Nanobody substitutions against ribosomal protein L7Ae

The target is the 50S ribosomal protein L7Ae from Monoglobus, possibly a single domain of it.

Target sequence: MSDEKLLRFIGLAMKAGKLMLGDGRAVESIRAGKAKLVLISKDASDNTKKKYRNMCEYRNLKLLDIFSDRNEFGQCIGRDFAVVAAVEDDGFAKRIVELAERVDE

Starting nanobody, numbered sequentially along the chain: QVQLVESGGGLVQPGGSLRLSCAASGFILGLNLESWVRQAPGEGFEWVSSIDGDGERYDGDSAKGRFTTSRDDAKNTLYLQMSNLQPEDTGVYYCATILRDSGGRFEFSWGQGTQVTVSS

Folding the sequences together gives this model.
């Protein structure tokens, strides 16, 4: 179960307009070099996970699969569900990574 | 009914100080993550600082060493103490909170903002 503090902080990033939600916007953000972090739900398909793993490895970009499922991801950003998003702000990205590492501890 | 009202902004010279206030009504601060964000003219939002229910502070790179977020539970008020202000700190400062609605979705609230202008 993801930490409530982490989920709230990701929600803030969405409200601040720093979260590019969905496959199309995430790919665009990564290819344009704007993405600082990619978030993916653990229940994304194997094809989707491989796609983003490859894209992120090519660009030395961090990929976090921190949501238990797409419903949890969606709820933290005010949607029914979400599978993938790119974070376009370094401050939000760094803090999300820090919070995620504390939860995995 | 959930309301956040920022105040304390103004015009200051480089190197100056300001204390921003955020008065909350309709909910109790300290049960959620409360944050300060800012928006410079013509730019997107930037995360400044956050404080959690345990009182732990989280600062963005722009705030480190210069800004301090605090909470006064008796007044239900969030503060941002800013020092050594520079022209790049100019912008509208917002306090924000995230609440869960009855369906478990996050509902975001922030106020109207308070203008901070740093100019010689």
């Amino acid at each position: 179960m993801s930490d409530e503090k982490l989920l709230r902080f990701i929600g803030l990033a969405m409200k601040a307009g720093k979260l590019m939600l969905g496959d199309g916007r995430a790919v665009e953000s990564i290819r344009a070099g704007k993405a600082k972090l990619v978030l993916i739900s653990k229940d994304a398909s194997d094809n989707t996970k491989k796609k983003y793993r490859n894209m992120c490895e090519y660009r030395n970009l961090k990929l976090l699969d921190i949501f238990s499922d797409r419903n949890e991801f969606g709820q933290c950003i005010g949607r029914d569900f979400a599978v993938v998003a790119a974070v376009e702000d370094d401050g939000f990205a760094k803090r999300i990574v820090e919070l995620a590492e504390r939860v995995d501890e | 009914q959930v309301q956040l009202v920022e105040s304390g902004g103004g015009l200051v010279q480089p190197g100056g100080s300001l204390r921003l206030s955020c008065a909350a009504s309709g909910f109790i601060l300290g049960l959620n993550l409360e944050s300060w964000v800012r928006q410079a003219p013509g730019e997107g939002f930037e995360w400044v600082s956050s404080i959690d229910g345990d009182g732990e502070r989280y600062d963005g790179d722009s705030a480190k060493g210069r800004f301090t977020t605090s909470r006064d539970d008796a007044k239900n008020t969030l503060y941002l103490q800013m020092s050594n202000l520079q022209p790049e700190d100019t912008g509208v400062y917002y306090c924000a909170t995230i609440l869960r609605d009855s369906g478990g979705r996050f509902e975001f609230s922030w106020g109207q903002g308070t203008q901070v202008t740093v100019s010689s």

Every structure and every outcome described here is computed, and none has been measured.

1. The effect of F106K + F108N on predicted binding, judged against the starting template, is a large reduction. Both positions lie in CDR3. In the template, F106 rests against L7, R8 and C76 of the target and pairs backbone to backbone with Q75, while F108 covers G11 and K15. With K106 and N108 the model no longer settles on a placement for the binder, so no new contacts can be read. A likely reason is that two aromatic side chains give way to a charged and a polar one, and K106 would also bring positive charge close to target R8. The two substitutions are not separated, and the template is unchanged.

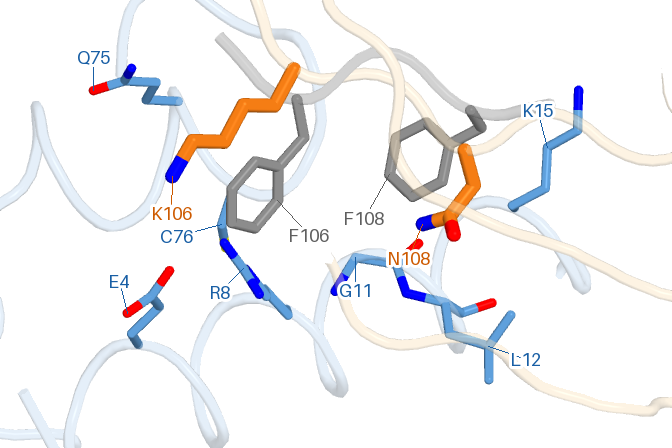
Close-up of F106K and F108N, with the old side chains gray, the new ones orange and target residues E4, R8, G11, L12, K15, Q75 and C76 blue. In every panel, a dashed line is a polar contact in that particular model; the text follows the consensus of the predictions, so the two can differ.

2. L31R + Y58S on the binder: predicted binding up, by a clear margin, against the template. Residue 31, in CDR1, has no steady contact with the target either as leucine or as arginine. In CDR2, Y58 hydrogen-bonds to target K5 and lies against K5 and R95; the shorter S58 gives up K5 but keeps R95, which it both touches and hydrogen-bonds. The visible contacts shrink rather than grow, so they do not explain the gain, and neither substitution can be credited alone. Both enter the template.

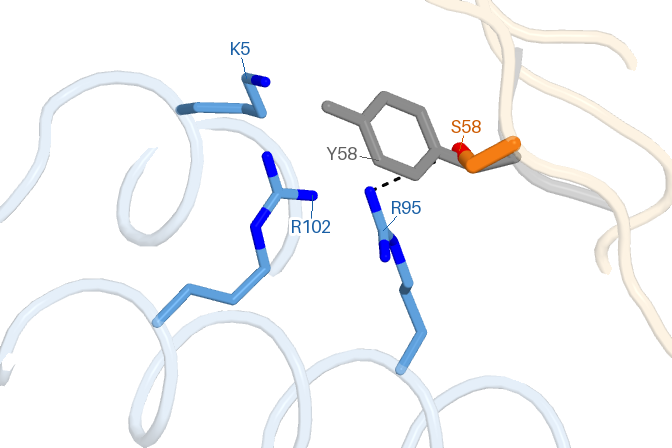
Close-up of Y58S with target residues K5, R95 and R102.

3. The outcome of R105T + F106W is a large predicted gain in binding to the target. In the template, R105 forms a salt bridge with target D80 and lies along Q75, R79 and D80. T105 gives all of this up and rests on G78 instead. Next to it, W106 keeps the contacts of F106 with L7, R8 and C76, adds the side of Q75, and extends the backbone pairing from Q75 to G78. F45 loses its backbone hydrogen bond to K18, and S58 its hydrogen bond to R95. The larger aromatic surface of tryptophan plausibly outweighs these losses, though the pair is tested only together. Both substitutions are carried forward.

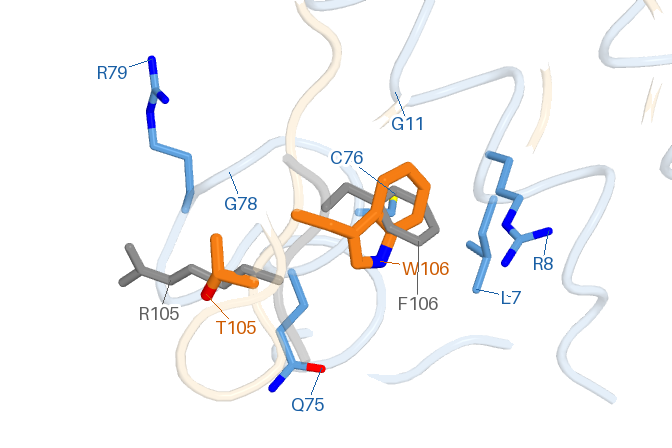
Close-up of F106W and R105T with target residues L7, R8, G11, Q75, C76, G78 and R79.

4. The affinity of the S35L + G104Y variant probably sinks far below that of the new template. S35, in CDR1, is a small residue set against target L12, and G104, in CDR3, only grazes Q75. Once L35 and Y104 are in place, the prediction finds no dependable arrangement of the complex. Both substitutions add bulk at sites where a small residue already lies close to the target, and crowding is a reasonable inference. Which of the two matters more is unknown. Neither is kept.

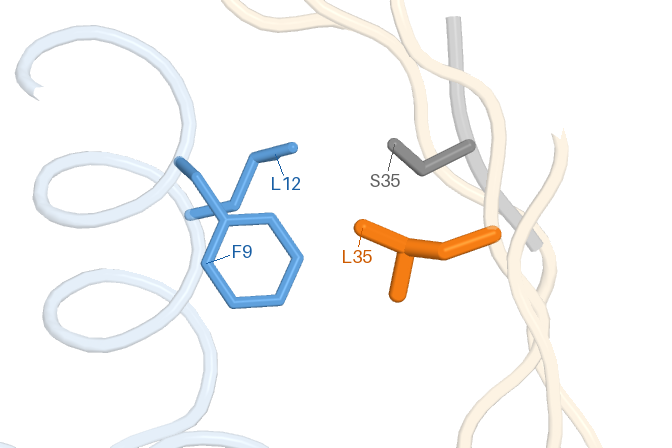
Close-up of S35L with target residues F9 and L12.

5. On the present reading, G104A + F108H probably makes no real difference to affinity. A104 grazes Q75 just as G104 does. F108 lies over R8, G11, L12 and K15 of the target; H108 retains G11, L12 and K15, and its side chain hydrogen-bonds to the backbone of R8 and L12. Histidine is smaller than phenylalanine but still aromatic, and the new polar contacts may offset the lost surface. The template stays as it is, with G104 and F108.

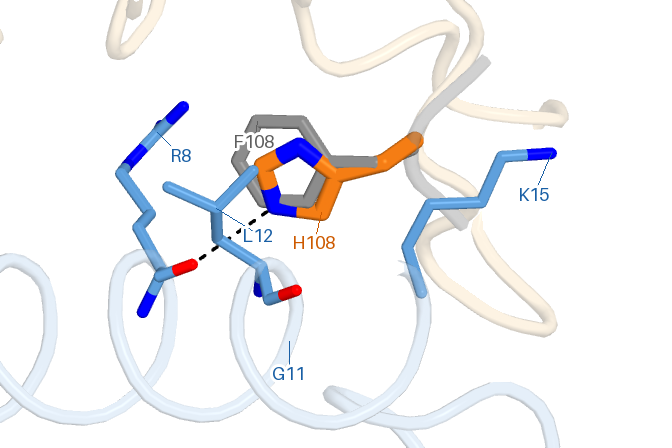
Close-up of F108H with target residues R8, G11, L12 and K15.

6. The effect of R31K + L33V + S58R on predicted binding, judged against the template, is a large reduction. In the template, R31 brushes R8, L33 sits against R8 and F9, and S58 lightly touches R95. The variant yields no trustworthy pose, so the fate of these contacts is unknown. R31K preserves the charge, whereas L33V trims a hydrophobic side chain and S58R places a positive charge near target R95. Repulsion at position 58 is one plausible contributor, but the three substitutions cannot be told apart. All are dropped.

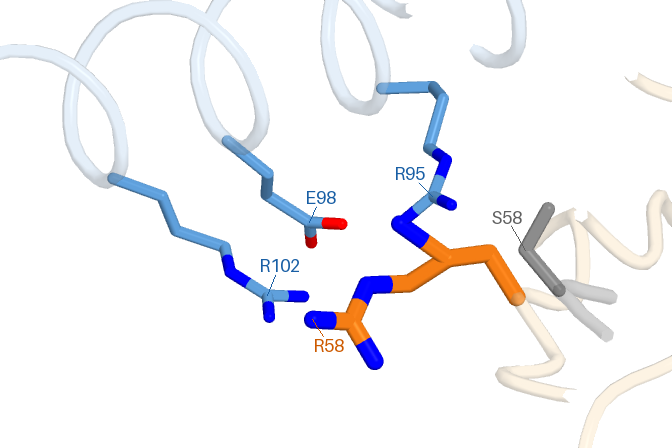
Close-up of S58R with target residues R95, E98 and R102.

7. L33Y + S58D on the binder: predicted binding down against the template. Y33 still meets R8 and F9 and reaches K5 as well. D58 forms salt bridges with K5, R95 and R102, which looks favorable by itself. However, the neighboring E56 loses its own salt bridges with K5 and R102, and W106 loses its backbone pairing with Q75. The new acid seems to replace existing charge pairs as much as it adds to them, which may be why the extra salt bridges bring no benefit. The template keeps L33 and S58.

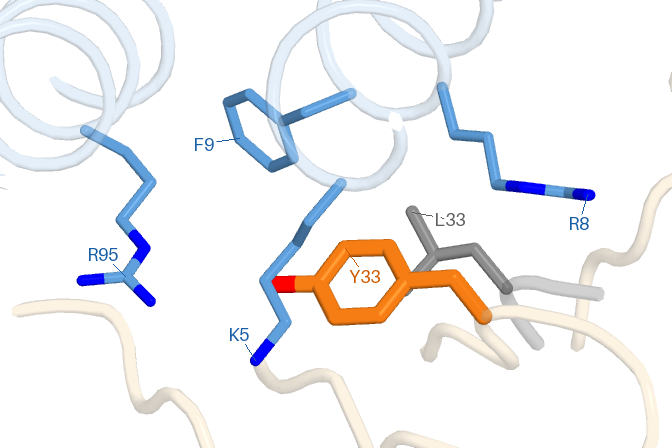
Close-up of L33Y with target residues K5, R8, F9 and R95.

8. The outcome of L33T + S58P is a predicted loss of binding to the target. T33 no longer covers R8 and F9 and only skims K5, while P58 rests more firmly on R95 than S58 does. Around them, D52 gains a salt bridge with R95, but S35 loses L12 and W106 loses its backbone pairing with Q75. Threonine is shorter and more polar than leucine, and the lost cover over F9 is a likely part of the cost. The share due to P58 is unresolved. The template does not change.

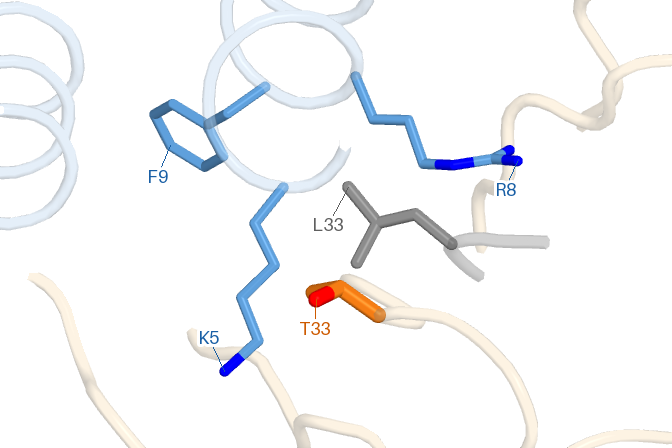
Close-up of L33T with target residues K5, R8 and F9.

9. The affinity of the S35K + W106T variant probably sinks far below that of the template. S35 touches L12, and W106 spans L7, R8, Q75 and C76 while pairing through its backbone with Q75 and G78. With K35 and T106 no reliable pose emerges. T106 removes the whole aromatic surface, and K35 sets a long charged side chain where a small one faced a leucine; either change could plausibly do the damage. S35 and W106 remain.

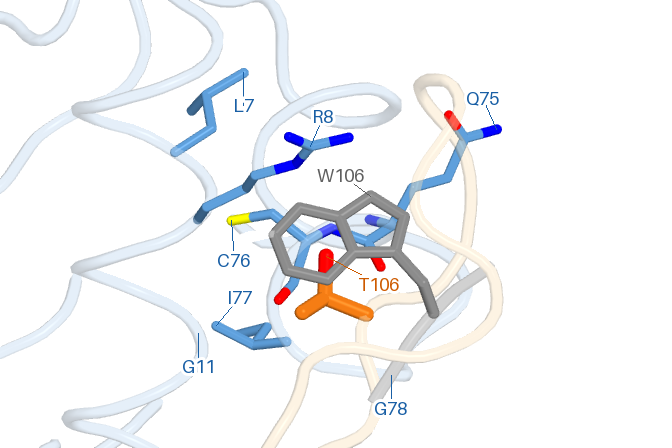
Close-up of W106T, with the variant laid onto the earlier design's pose, and target residues L7, R8, G11, Q75, C76, I77 and G78.

10. On the present reading, S50G + R100E + T105N probably brings a large loss in affinity. S50, in CDR2, grazes L12, and G50 touches nothing steadily. R100 has no steady contact, and E100 only brushes R8. T105 rests on G78, whereas N105 merely skims Q75. Elsewhere, S35 loses L12 and W106 loses its pairing with Q75, while S58 gains a hydrogen bond to R95. An acid near R8 would seem suitable by charge, so the size of the loss is only partly explained by these contacts. None of the three is adopted.

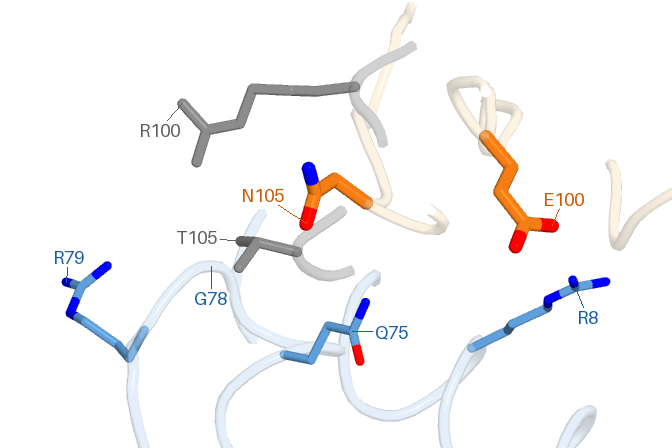
Close-up of T105N and R100E with target residues R8, Q75, G78 and R79.

11. The effect of L33F + S35G on predicted binding, judged against the template, is a large reduction. F33 rests on F9 and L12 but leaves R8, and G35 has no steady contact where S35 met L12. D52 now lies against K5 without its salt bridge, and W106 again loses the backbone pairing with Q75. Glycine has no side chain with which to meet L12, a probable but unproven part of the cost. L33 and S35 stay.

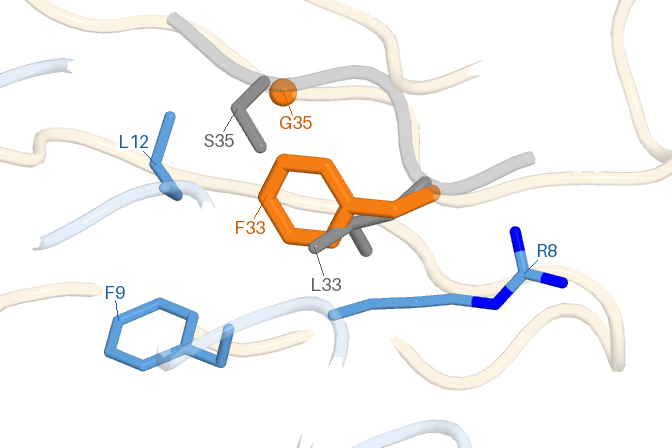
Close-up of L33F and S35G with target residues R8, F9 and L12.

12. S35L + S58Y + F108V on the binder: predicted binding far down against the template. S35 touches L12, S58 grazes R95, and F108 covers R8, G11, L12 and K15. The variant gives no pose firm enough to interpret. This is the second set containing L35 to end this way, which fits the idea that position 35 has little room for a larger hydrophobic residue. V108 also gives up an aromatic ring, so the blame remains shared. The template is retained.

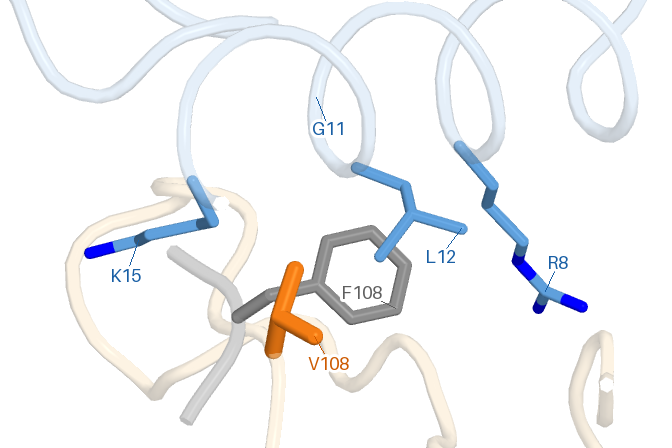
Close-up of F108V with target residues R8, G11, L12 and K15.

13. The outcome of S35D + D52E + E56W is a predicted loss of binding to the target. The binder shifts in its pose. D35 lies against F9 and L12, E52 forms salt bridges with K5, R95 and R102, and W56 rests on R102 in place of the salt bridges that E56 made with K5 and R102. In the shifted pose L33 and F108 both lose R8, and W106 loses its pairing with Q75. E52 largely takes over the charge role of E56, so the loss more likely reflects contacts given up elsewhere. The template is not altered.

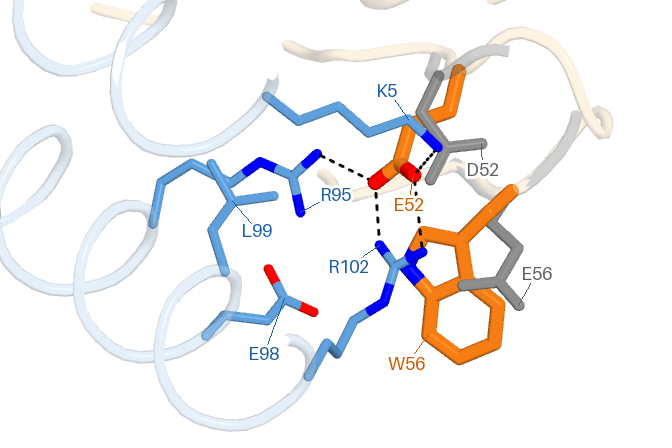
Close-up of D52E and E56W, with the old binder laid onto the new pose, and target residues K5, R95, E98, L99 and R102.

14. The affinity of the L29S + S58Y + F108H variant probably stays level with that of the template. Residue 29 has no steady contact in either form. Y58 lies against R95 and L99, and H108 rests on K15 and I77, with its side chain hydrogen-bonded to the backbone of C76. R31 gains a salt bridge with target E4, while W106 loses its pairing with Q75. Gains and losses appear to balance, and H108 is again tolerated. With no predicted advantage, the set is not carried forward.

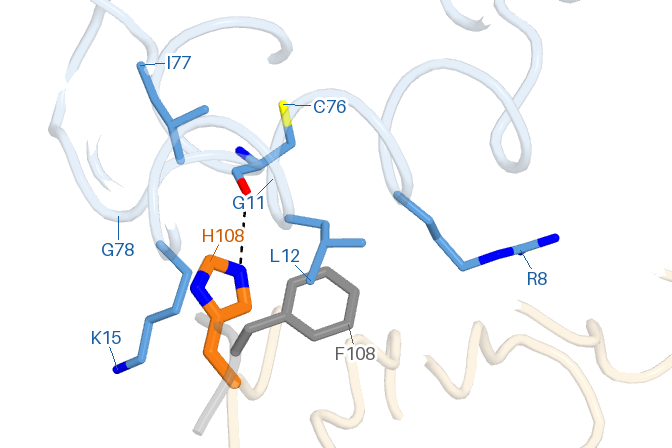
Close-up of F108H with target residues R8, G11, L12, K15, C76, I77 and G78.

15. On the present reading, L33Y + F108N probably brings a loss in affinity. Y33 touches K5, F9 and L99 and hydrogen-bonds to R95, but leaves R8. N108 keeps only K15 of the four residues that F108 covers. S35 loses L12, E56 loses its salt bridge with K5, and W106 loses its pairing with Q75, while R100 gains a salt bridge with E4. Asparagine is small and not aromatic, so the lost cover at position 108 is a plausible contributor. L33 and F108 are kept.

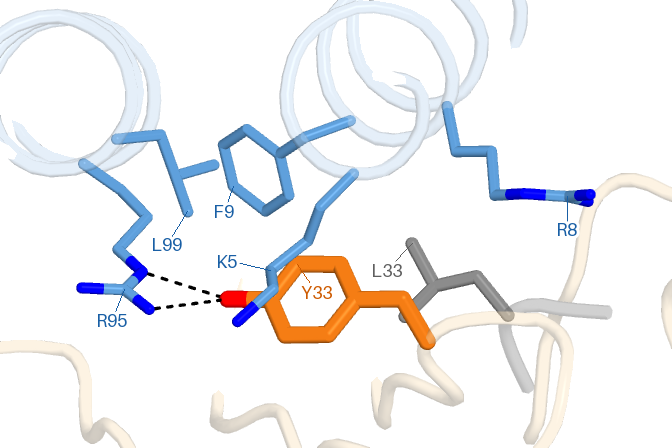
Close-up of L33Y with target residues K5, R8, F9, R95 and L99.

16. The effect of N32T + T105Q + F108H on predicted binding, judged against the template, is a large reduction. N32 hydrogen-bonds to R8, and T32 rests against R8 instead. Q105 trades the contact of T105 with G78 for faint touches on Q75, G78, R79 and D80. H108 keeps G11 and K15 and hydrogen-bonds through its side chain to the backbone of L12. S58 and R100 gain polar contacts with R95 and E4. The listed contacts do not account for so large a drop. The template stands.

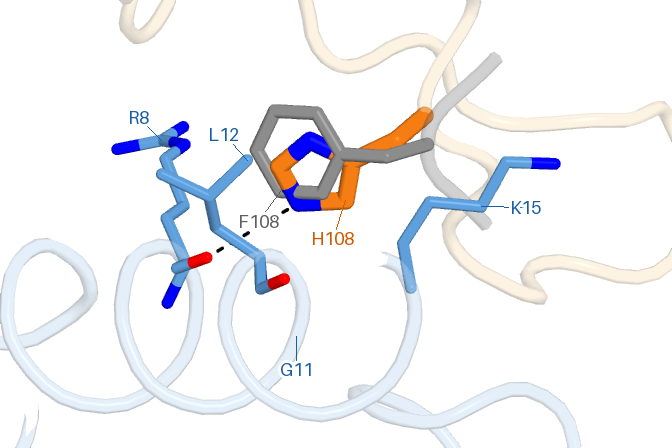
Close-up of F108H with target residues R8, G11, L12 and K15.

17. N32T + G104A + F108H on the binder: predicted binding up, by a clear margin, against the template. T32 rests against R8 in place of the hydrogen bond from N32, and A104 still only grazes Q75. H108 lies on G11 and K15, its side chain hydrogen-bonded to the backbone of C76. D101 gains a salt bridge with R8, and T105 reaches R79. Since G104A + F108H alone was neutral in candidate 5, the gain points to N32T, at least in this company. Candidate 16 differs only in having Q105 and G104, which casts suspicion on Q105. All three substitutions enter the template.

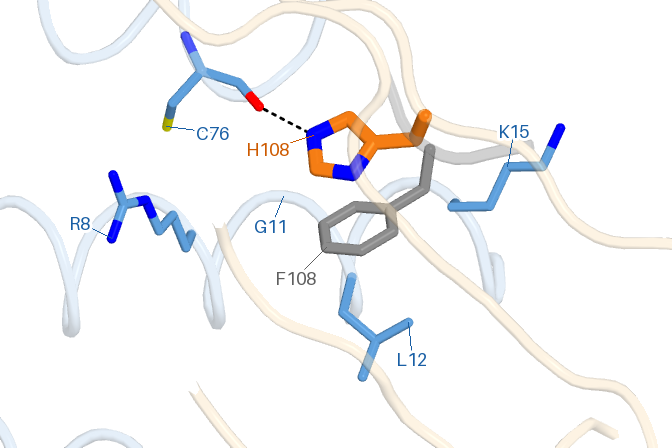
Close-up of F108H with target residues R8, G11, L12, K15 and C76.

18. The outcome of T32S + S50A + A104G is a large predicted loss of binding to the target. T32 rests against R8, S50 skims F9 and L12, and A104 grazes Q75. The variant has no pose that can be trusted. T32S removes a methyl group that may help to cover R8, and S50A removes a hydroxyl; A104G only restores an earlier residue. The cause cannot be assigned to one of them. T32, S50 and A104 remain.

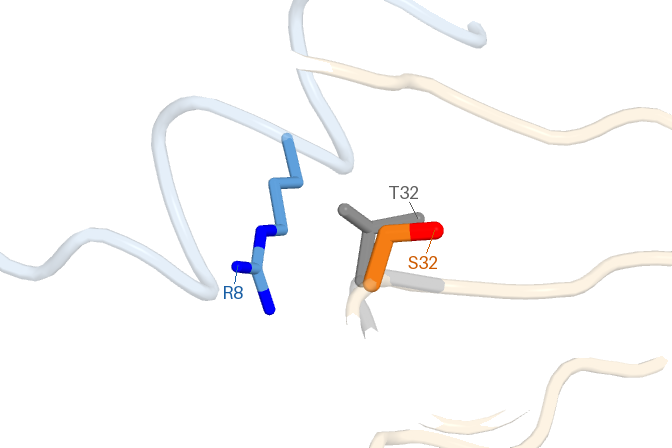
Close-up of T32S with target residue R8.

19. The affinity of the L33F + S50V + D101N variant probably sinks far below that of the template. L33 covers R8 and F9, S50 lightly touches F9 and L12, and D101 holds a salt bridge with R8. No settled pose is predicted for the variant. D101N removes the negative charge that pairs with R8, and S50V adds bulk beside F9 and L12; both are plausible causes, and neither is isolated. The template is unchanged.

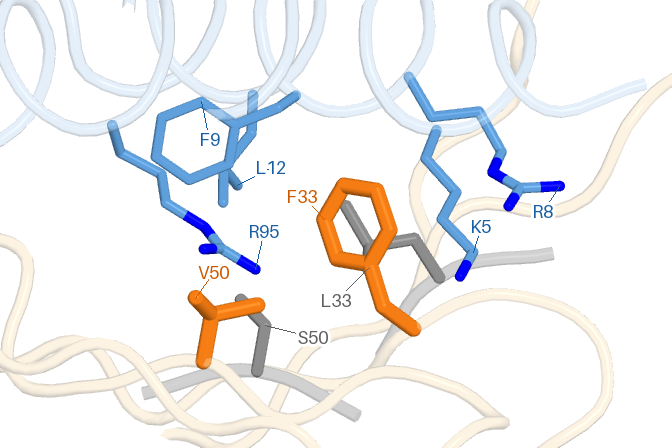
Close-up of L33F and S50V with target residues K5, R8, F9, L12 and R95.

The best design overall is therefore candidate 17, whose predicted binding is far stronger than that of the starting nanobody.

Final nanobody: QVQLVESGGGLVQPGGSLRLSCAASGFILGRTLESWVRQAPGEGFEWVSSIDGDGERSDGDSAKGRFTTSRDDAKNTLYLQMSNLQPEDTGVYYCATILRDSGATWEHSWGQGTQVTVSS

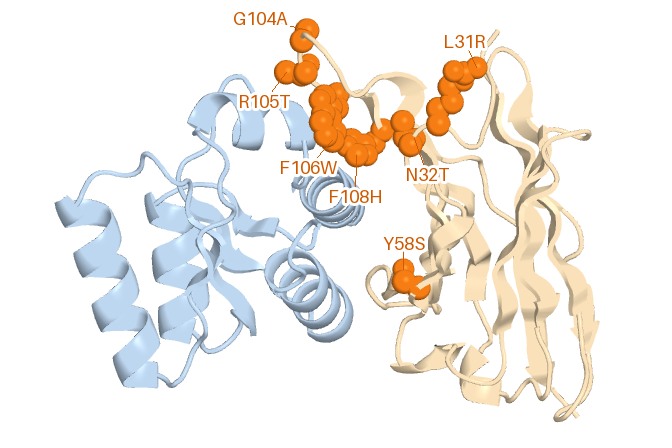
The whole final complex, with the target pale blue, the binder pale orange and the side chains that differ from the start shown as orange spheres.

What the predictions favor is a hydrophobic and aromatic core ringed by acids. At position 106 they favor a broad aromatic residue: tryptophan arrives with a large gain, while lysine and threonine each appear in sets that fail badly. Position 33 favors leucine over R8 and F9, since valine, threonine, tyrosine and phenylalanine all occur in losing sets. Position 35 favors a small serine against L12; leucine, lysine, aspartate and glycine all accompany losses. Position 108 accepts phenylalanine or histidine, whereas asparagine and valine appear only in losses. Each of these readings keeps some doubt, because the substitutions were always made in company.

The target surface is rich in lysine and arginine, which suits acids on the binder: D52, D54 and E56 near K5, E56 also near R102, D61 near K94, and D101 near R8. More acid is not automatically better, as D58 shows. At position 32, threonine against R8 is favored over asparagine in the final setting. Position 58 is more permissive, with serine and tyrosine both tolerated, but arginine there is best avoided beside R95. Threonine at 105 is a sound choice, as asparagine and glutamine both accompany large losses. Serine at 50 is best left alone, and 104 best kept small. Overall, the predictions advise against added positive charge facing the basic patches, bulk at the tight positions 35 and 104, and loss of the aromatic surface at 106.